Scientist: How does a nanobody grip a surface where leucines and small residues lie among lysines and glutamates? That is the problem posed by this site on a bacterial DUF1874 domain-containing protein.

The target is: MKLGLLNTSICTACGTFKLEDLTIEEAKKIAKENKNNLLSAIGHDSTAEIMSEILEVPVEVNRIQFVQEAGQAALVFKILGRPKEGQILDKKAVEEIGYKFQLLGRLD

The starting nanobody is: EVQLLESGGGLVQPGGSLRLSCAASGFLIDFQVISWVRQAPGKGPEWVSGIIIPTDFTYYARSVEGRFTISRDNSKNTLYLQMNSLRAEDTAVYYCAKVKGLSLRPPPEDFDHRGQGTLVTVSS

Backbone model:
Amino acid sequence: MKLGLLNTSICTACGTFKLEDLTIEEAKKIAKENKNNLLSAIGHDSTAEIMSEILEVPVEVNRIQFVQEAGQAALVFKILGRPKEGQILDKKAVEEIGYKFQLLGRLD
Amino acid sequence: EVQLLESGGGLVQPGGSLRLSCAASGFLIDFQVISWVRQAPGKGPEWVSGIIIPTDFTYYARSVEGRFTISRDNSKNTLYLQMNSLRAEDTAVYYCAKVKGLSLRPPPEDFDHRGQGTLVTVSS
Repeated sequence: MKLGLLNTSICTACGTFKLEDLTIEEAKKIAKENKNNLLSAIGHDSTAEIMSEILEVPVEVNRIQFVQEAGQAALVFKILGRPKEGQILDKKAVEEIGYKFQLLGRLD
Repeated sequence: EVQLLESGGGLVQPGGSLRLSCAASGFLIDFQVISWVRQAPGKGPEWVSGIIIPTDFTYYARSVEGRFTISRDNSKNTLYLQMNSLRAEDTAVYYCAKVKGLSLRPPPEDFDHRGQGTLVTVSS
């Protein structure tokens, strides 16, 4: 079963979900341990590039409708604010705004 | 050599509590998906609970949800299972196992049992 990569924490079906914050180091470890078993649902080039830099694994751009399966975990990248009008979204901008990773598990 | 050593089992009355330990050697638990698995007499292995290390993301079979708590102590390289409100159907040999892949509903073929396990008997 693949580890999902998302940029939003969303329940894609009726079920029991568990969401926990991760440290950056925990997110990196999970991504690296599953680097050959990732399913990206990251639709923007800039987000995928930023996630790749932070996680130190390649994150693909993949414009799909993600539907989380029962028993599937997903790693969620969450930016903690909105960029200013016209701001280029890069790693520096994301660090200034603030970000975190979360683990979203679908238990059933 | 990779080894997992379970302990803390015993005889307990229904409604009682036990705490199981799983001491790991030959590897560090700090990058593992580790589970408790149980096998009742005459039955196949049943997944009970898991933790995604290094996180504290814990998850449980529906039959034990709310009664059992998985935890860890990385400084002792040890996993724990706190079992409360025990029932006769919890009687089993309990093993800790490394689980292949990242699944919150691991299938029985993904369990890797080490050591002899620890027997829990719940009887009035």

Colleague: The structures and binding effects here all come from computation, with nothing measured. Numbering runs sequentially along each chain. The binder's CDR1 meets a target helix, CDR2 spans that helix and neighbouring strands, and CDR3 lies around the target's Gly71.

Scientist: The binder's Phe31, in CDR1, rests against the target's Lys29. Does F31R make the association less stable?

Colleague: Yes, predicted stability falls. Arg31 only grazes the target's Glu33, and some CDR3 contacts disappear. A positive charge may be unwelcome beside Lys29.

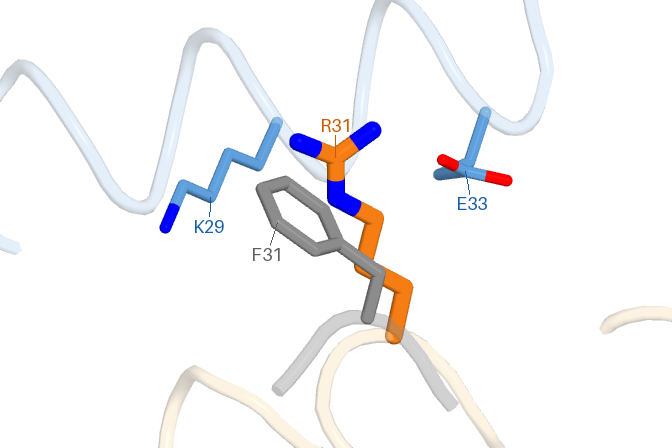
F31R is shown with the old side chain gray, the new one orange, and target Lys29 and Glu33 blue. Here and below, any dashes link polar atoms that lie close in one sampled model; the text counts only contacts that most of the models share.

Scientist: In CDR2, Pro54 touches target Glu26 and Lys29, while Phe57 covers target Lys18, Glu20, Leu103 and Gly105. Does P54Q/F57L hurt binding?

Colleague: Yes, predicted binding suffers badly, and no reliable arrangement emerges. Losing the broad aromatic face may matter, but the mutations' effects cannot be separated.

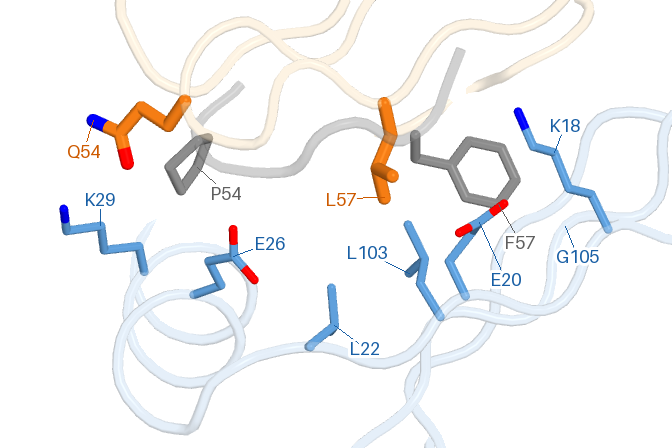
P54Q/F57L is shown with target residues including Lys18, Glu26, Lys29 and Leu103.

Scientist: Leu104, in CDR3, shares a backbone hydrogen bond with target Gly71 and nestles against Gly71, Gly105 and Leu107. Does L104F reduce affinity?

Colleague: Yes, predicted affinity drops sharply, leaving the binder's placement uncertain. Phenylalanine is also hydrophobic, so size or shape is the likely problem.

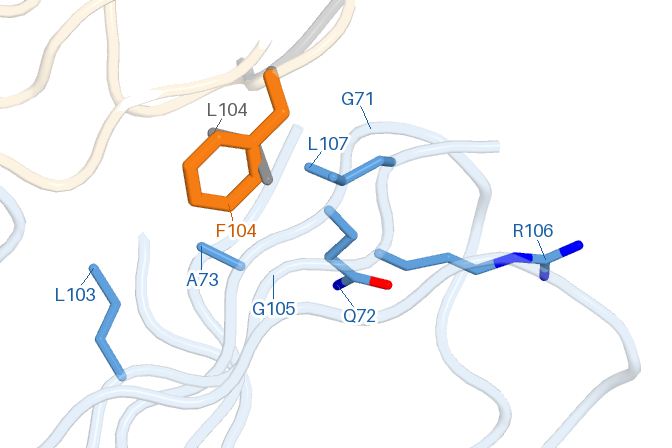
L104F is shown near target Gly71, Gly105 and Leu107.

Scientist: Pro54 meets the target helix at Glu26 and Lys29, and CDR3's Ser103 brushes target Gly71. Does P54I/S103T destabilize the association?

Colleague: No, it is predicted to become more stable, and both mutations carry forward. Ile54 contacts target Lys29, Ile30 and Glu33, while Thr103 skims Met1 and Gly71. The binder's Tyr59 reaches target Leu107, though some other contacts fade. Hydrophobic contact with Ile30 could explain the gain, but neither mutation is tested alone.

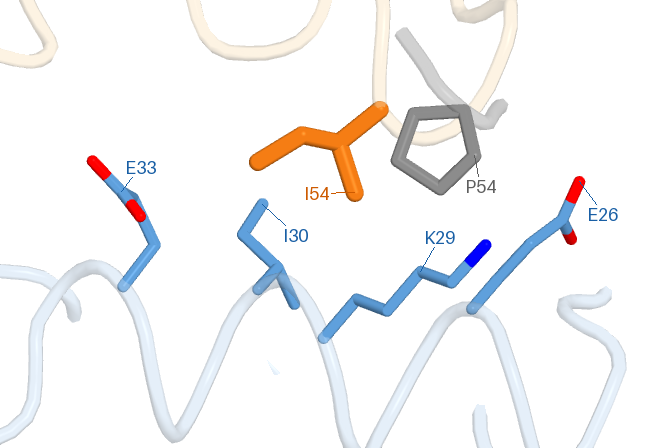
P54I is shown with target Glu26, Lys29, Ile30 and Glu33.

Scientist: Leu104 now touches target Gly71 and Gly105, keeping its hydrogen bond. Does L104D hurt binding?

Colleague: Yes, severely in the prediction, which finds no dependable pose. Burying a carboxylate here would probably be costly.

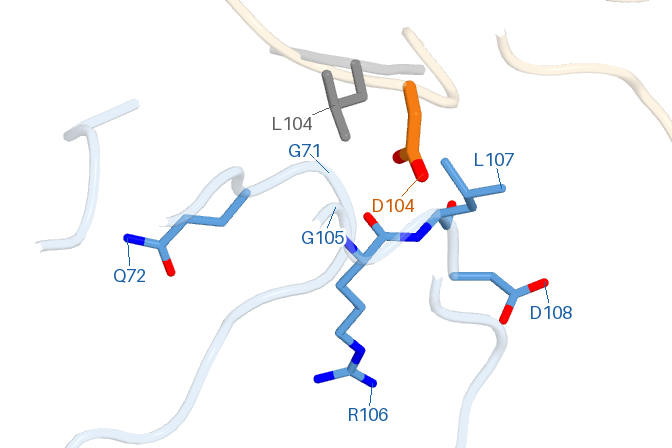
L104D is overlaid on the earlier pose, near target Gly71, Gly105 and Leu107.

Scientist: The binder's Pro107, in CDR3, has no lasting target contact. Does P107T reduce affinity?

Colleague: No, it raises predicted affinity and is kept. Thr107 has no lasting contact either, but the binder's Thr58 gains a hydrogen bond to target Lys18, and its Arg105 meets target Ala70 and Gly71. The effect may be indirect, through loop shape.

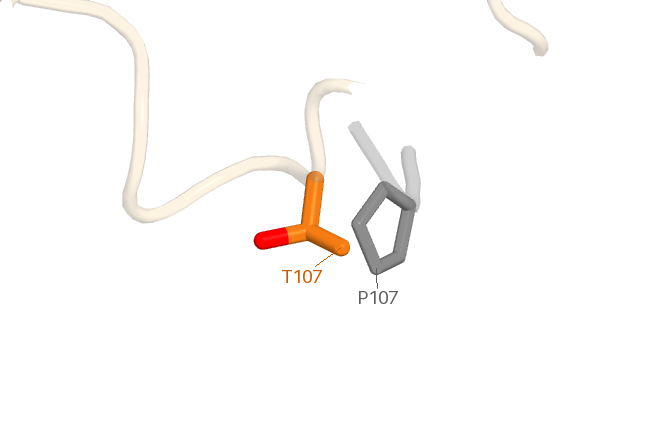
P107T is shown with no target residue close enough to draw.

Scientist: Ile54 lies against target Lys29, Ile30 and Glu33, and Thr103 skims Met1 and Gly71. Does I54V/T103P make the association less stable?

Colleague: Yes, much less stable, as modelled. Val54 retains only Lys29, and Pro103 grazes Gly71. The shorter side chain may cover the helix poorly, or proline may constrain CDR3 unfavourably.

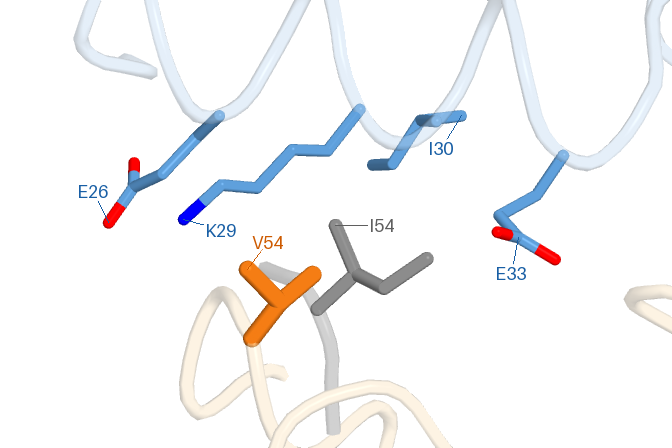
I54V is shown beside target Lys29, Ile30 and Glu33.

Scientist: Phe31 now brushes target Glu33, CDR1's Ile34 makes no steady contact, and CDR2's Thr55 touches target Leu22, Ile30 and Leu103. Does F31M/I34M/T55N hurt binding?

Colleague: No, it helps predicted binding, giving the best design so far. Met31 lies against target Lys29 and Glu33, Asn55 meets Leu22 and Glu26, and Ile54 trades Glu33 for Glu26. Met34 stays out of steady contact. The helix may be better fitted, though no single mutation can take credit.

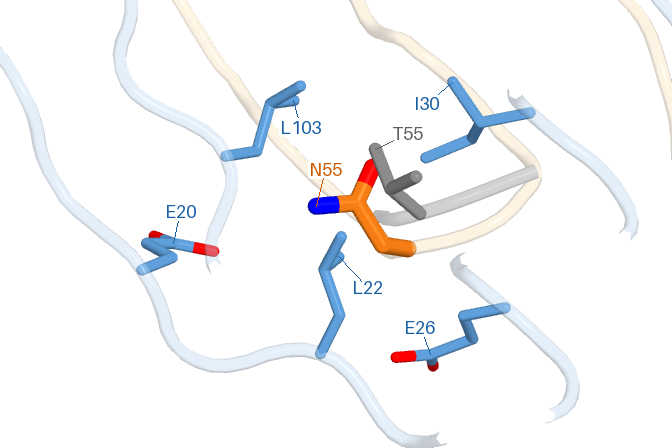
T55N is shown with target Leu22, Glu26, Ile30 and Leu103.

Scientist: With Met31 against target Lys29 and Glu33, does M31D reduce affinity?

Colleague: No, predicted affinity is about the same, so methionine stays. Asp31 forms a salt bridge with Lys29 but sits near Glu33, so attraction and repulsion may cancel.

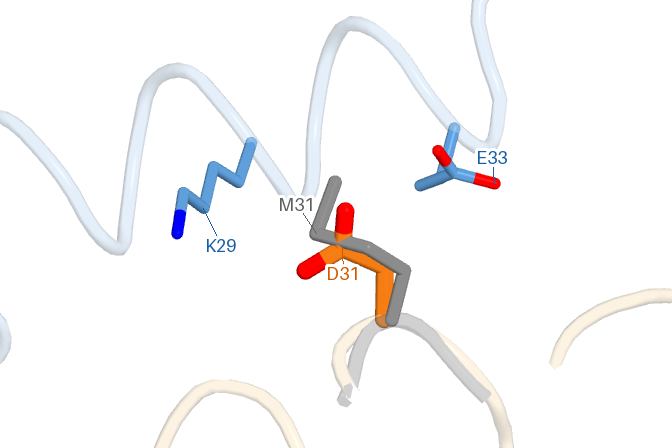
M31D is shown with target Lys29 and Glu33.

Scientist: In CDR3, Leu102 contacts target Leu3, Asn34 and Ala73, Thr103 skims Met1 and Gly71, and Arg105 meets Ala70 and Gly71. Does L102S/T103H/R105H destabilize the association?

Colleague: Yes, computed stability falls steeply. His103 and His105 hydrogen-bond to the backbones of target Met1 and Leu107 respectively, and binder Arg62 forms a salt bridge with target Asp108. Ser102, however, makes only glancing contact. The polar gains may not repay the lost hydrophobic packing.

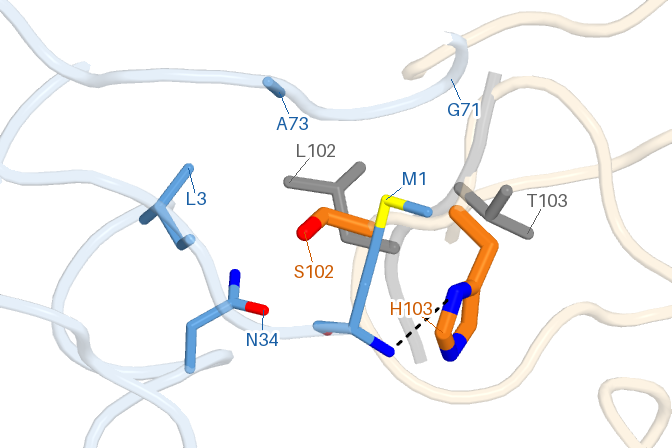
L102S/T103H is shown with target Met1, Leu3, Asn34, Gly71 and Ala73.

Scientist: Phe57 covers target Lys18, Glu20 and Leu103, while Leu104 sits against Gly71, Gly105 and Leu107. Does F57H/L104N hurt binding?

Colleague: Yes, the predicted loss is large, with no trustworthy placement. Both positions become more polar, which probably suits their surroundings poorly.

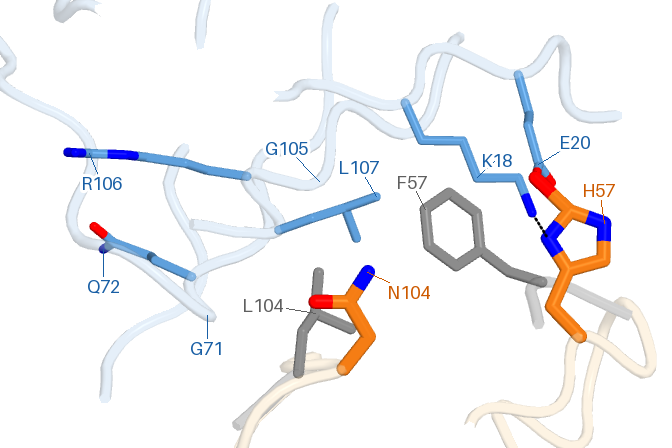
F57H/L104N is shown near target Lys18, Glu20, Gly71 and Leu107.

Scientist: Ile54 touches target Glu26, Lys29 and Ile30, and Asn55 touches Leu22 and Glu26. Does I54N/N55G reduce affinity?

Colleague: Yes, expected affinity is far lower. Asn54 keeps those neighbours and hydrogen-bonds to Glu26's backbone, but Gly55 hardly reaches the target. Lost hydrophobic surface or a looser loop could be responsible.

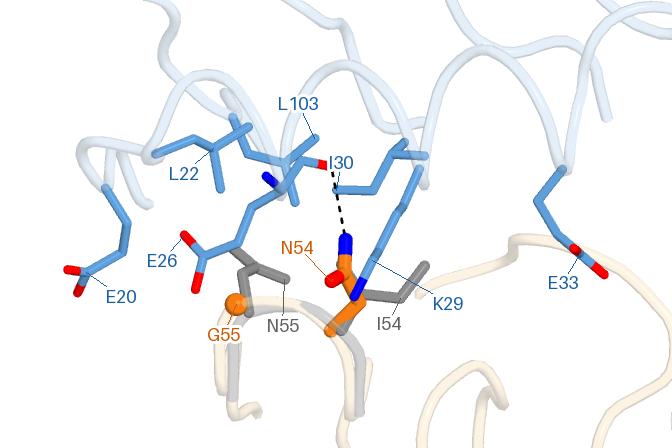
I54N/N55G is shown near target Leu22, Glu26, Lys29 and Ile30.

Scientist: Phe57 rests on target Lys18, Glu20 and Leu103, and Leu102 on Leu3, Asn34 and Ala73. Does F57L/L102S make the association less stable?

Colleague: Yes, far less in the prediction, and the pose is unresolved. Shrinking both side chains plausibly removes too much packing.

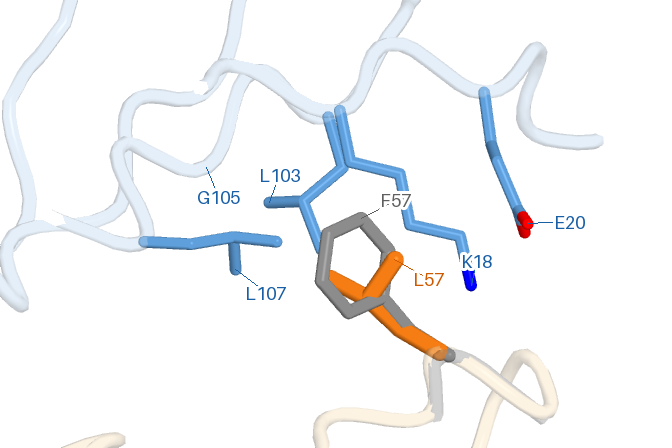
F57L is overlaid on the earlier pose, near target Lys18, Glu20 and Leu103.

Scientist: Take those same binder residues together with Leu104, which lies against target Gly71, Gly105 and Leu107. Does F57Y/L102Y/L104W hurt binding?

Colleague: Yes, predicted binding is much worse, without a credible pose. Larger rings may crowd the interface, consistent with L104F.

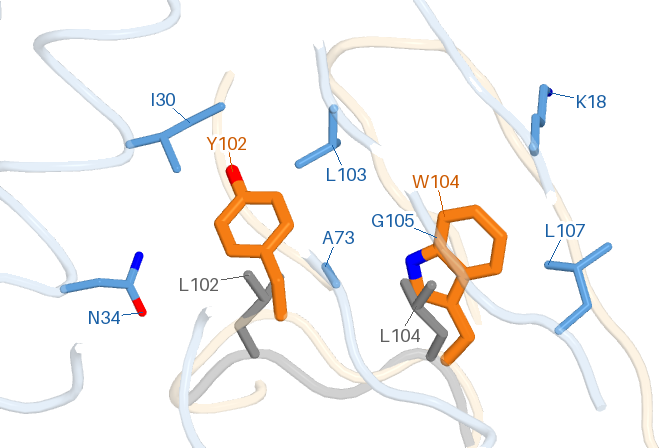
L102Y/L104W is shown near target Asn34, Ala73, Gly105 and Leu107.

Scientist: With that trio again starting against the target's strands, does F57R/L102Y/L104T reduce affinity?

Colleague: Yes, modelled affinity falls greatly. This variant cannot be placed reliably, so contacts cannot distinguish the effects of charge, bulk and polarity.

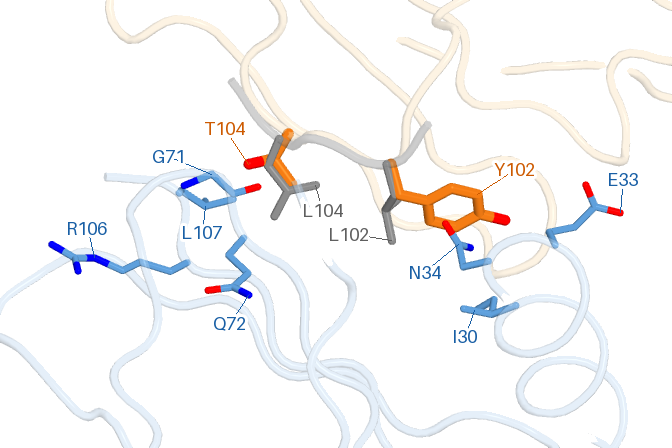
L102Y/L104T is overlaid on the earlier pose, near target Asn34, Gly71 and Leu107.

Scientist: Asn55 sits against target Leu22 and Glu26. Does N55Y destabilize the association?

Colleague: Yes, predicted stability drops markedly. Tyr55 reaches target Ile30, the binder shifts, Met31 leaves Lys29 and Glu33, and Ile54 leaves Glu26. The ring seems too bulky for the previous arrangement.

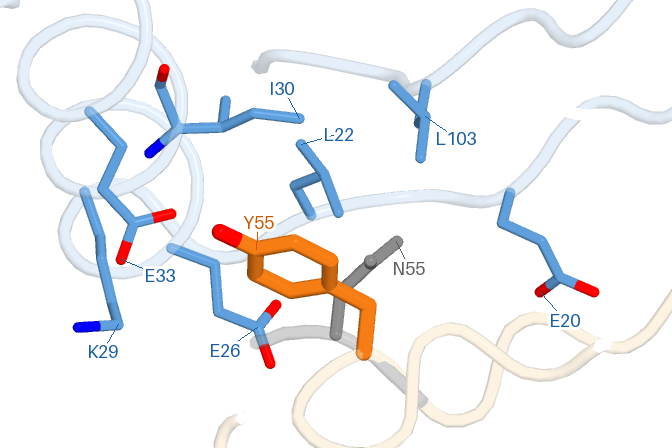
N55Y is shown near target Leu22, Glu26 and Ile30.

Scientist: Which design is best overall?

Colleague: The one carrying F31M/I34M/P54I/T55N/S103T/P107T. It is predicted to bind far better than the start, with a confidently modelled interface.

Its sequence is: EVQLLESGGGLVQPGGSLRLSCAASGFLIDMQVMSWVRQAPGKGPEWVSGIIIINDFTYYARSVEGRFTISRDNSKNTLYLQMNSLRAEDTAVYYCAKVKGLTLRPTPEDFDHRGQGTLVTVSS

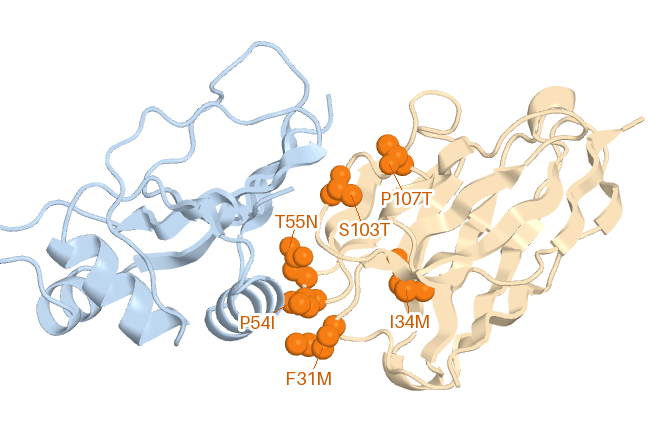
The final complex shows the target in pale blue and the binder in pale orange, with changed side chains as orange spheres.

Scientist: What does this target want from a binder?

Colleague: Over the strands, the predictions favour the binder's aromatic Phe57 and aliphatic Leu102 and Leu104, though only Leu104 is varied alone. Hydrogen bonds join Thr58 to target Lys18 and Leu104's backbone to target Gly71.

Along the helix, they favour hydrophobic Ile54, modestly sized Asn55, and methionine or aspartate at binder position 31. Away from direct contact, they prefer threonine to proline at binder position 107.

They argue against arginine at 31, tyrosine at 55, and aromatic or acidic side chains at 104, and against giving up close hydrophobic packing for extra polar bonds.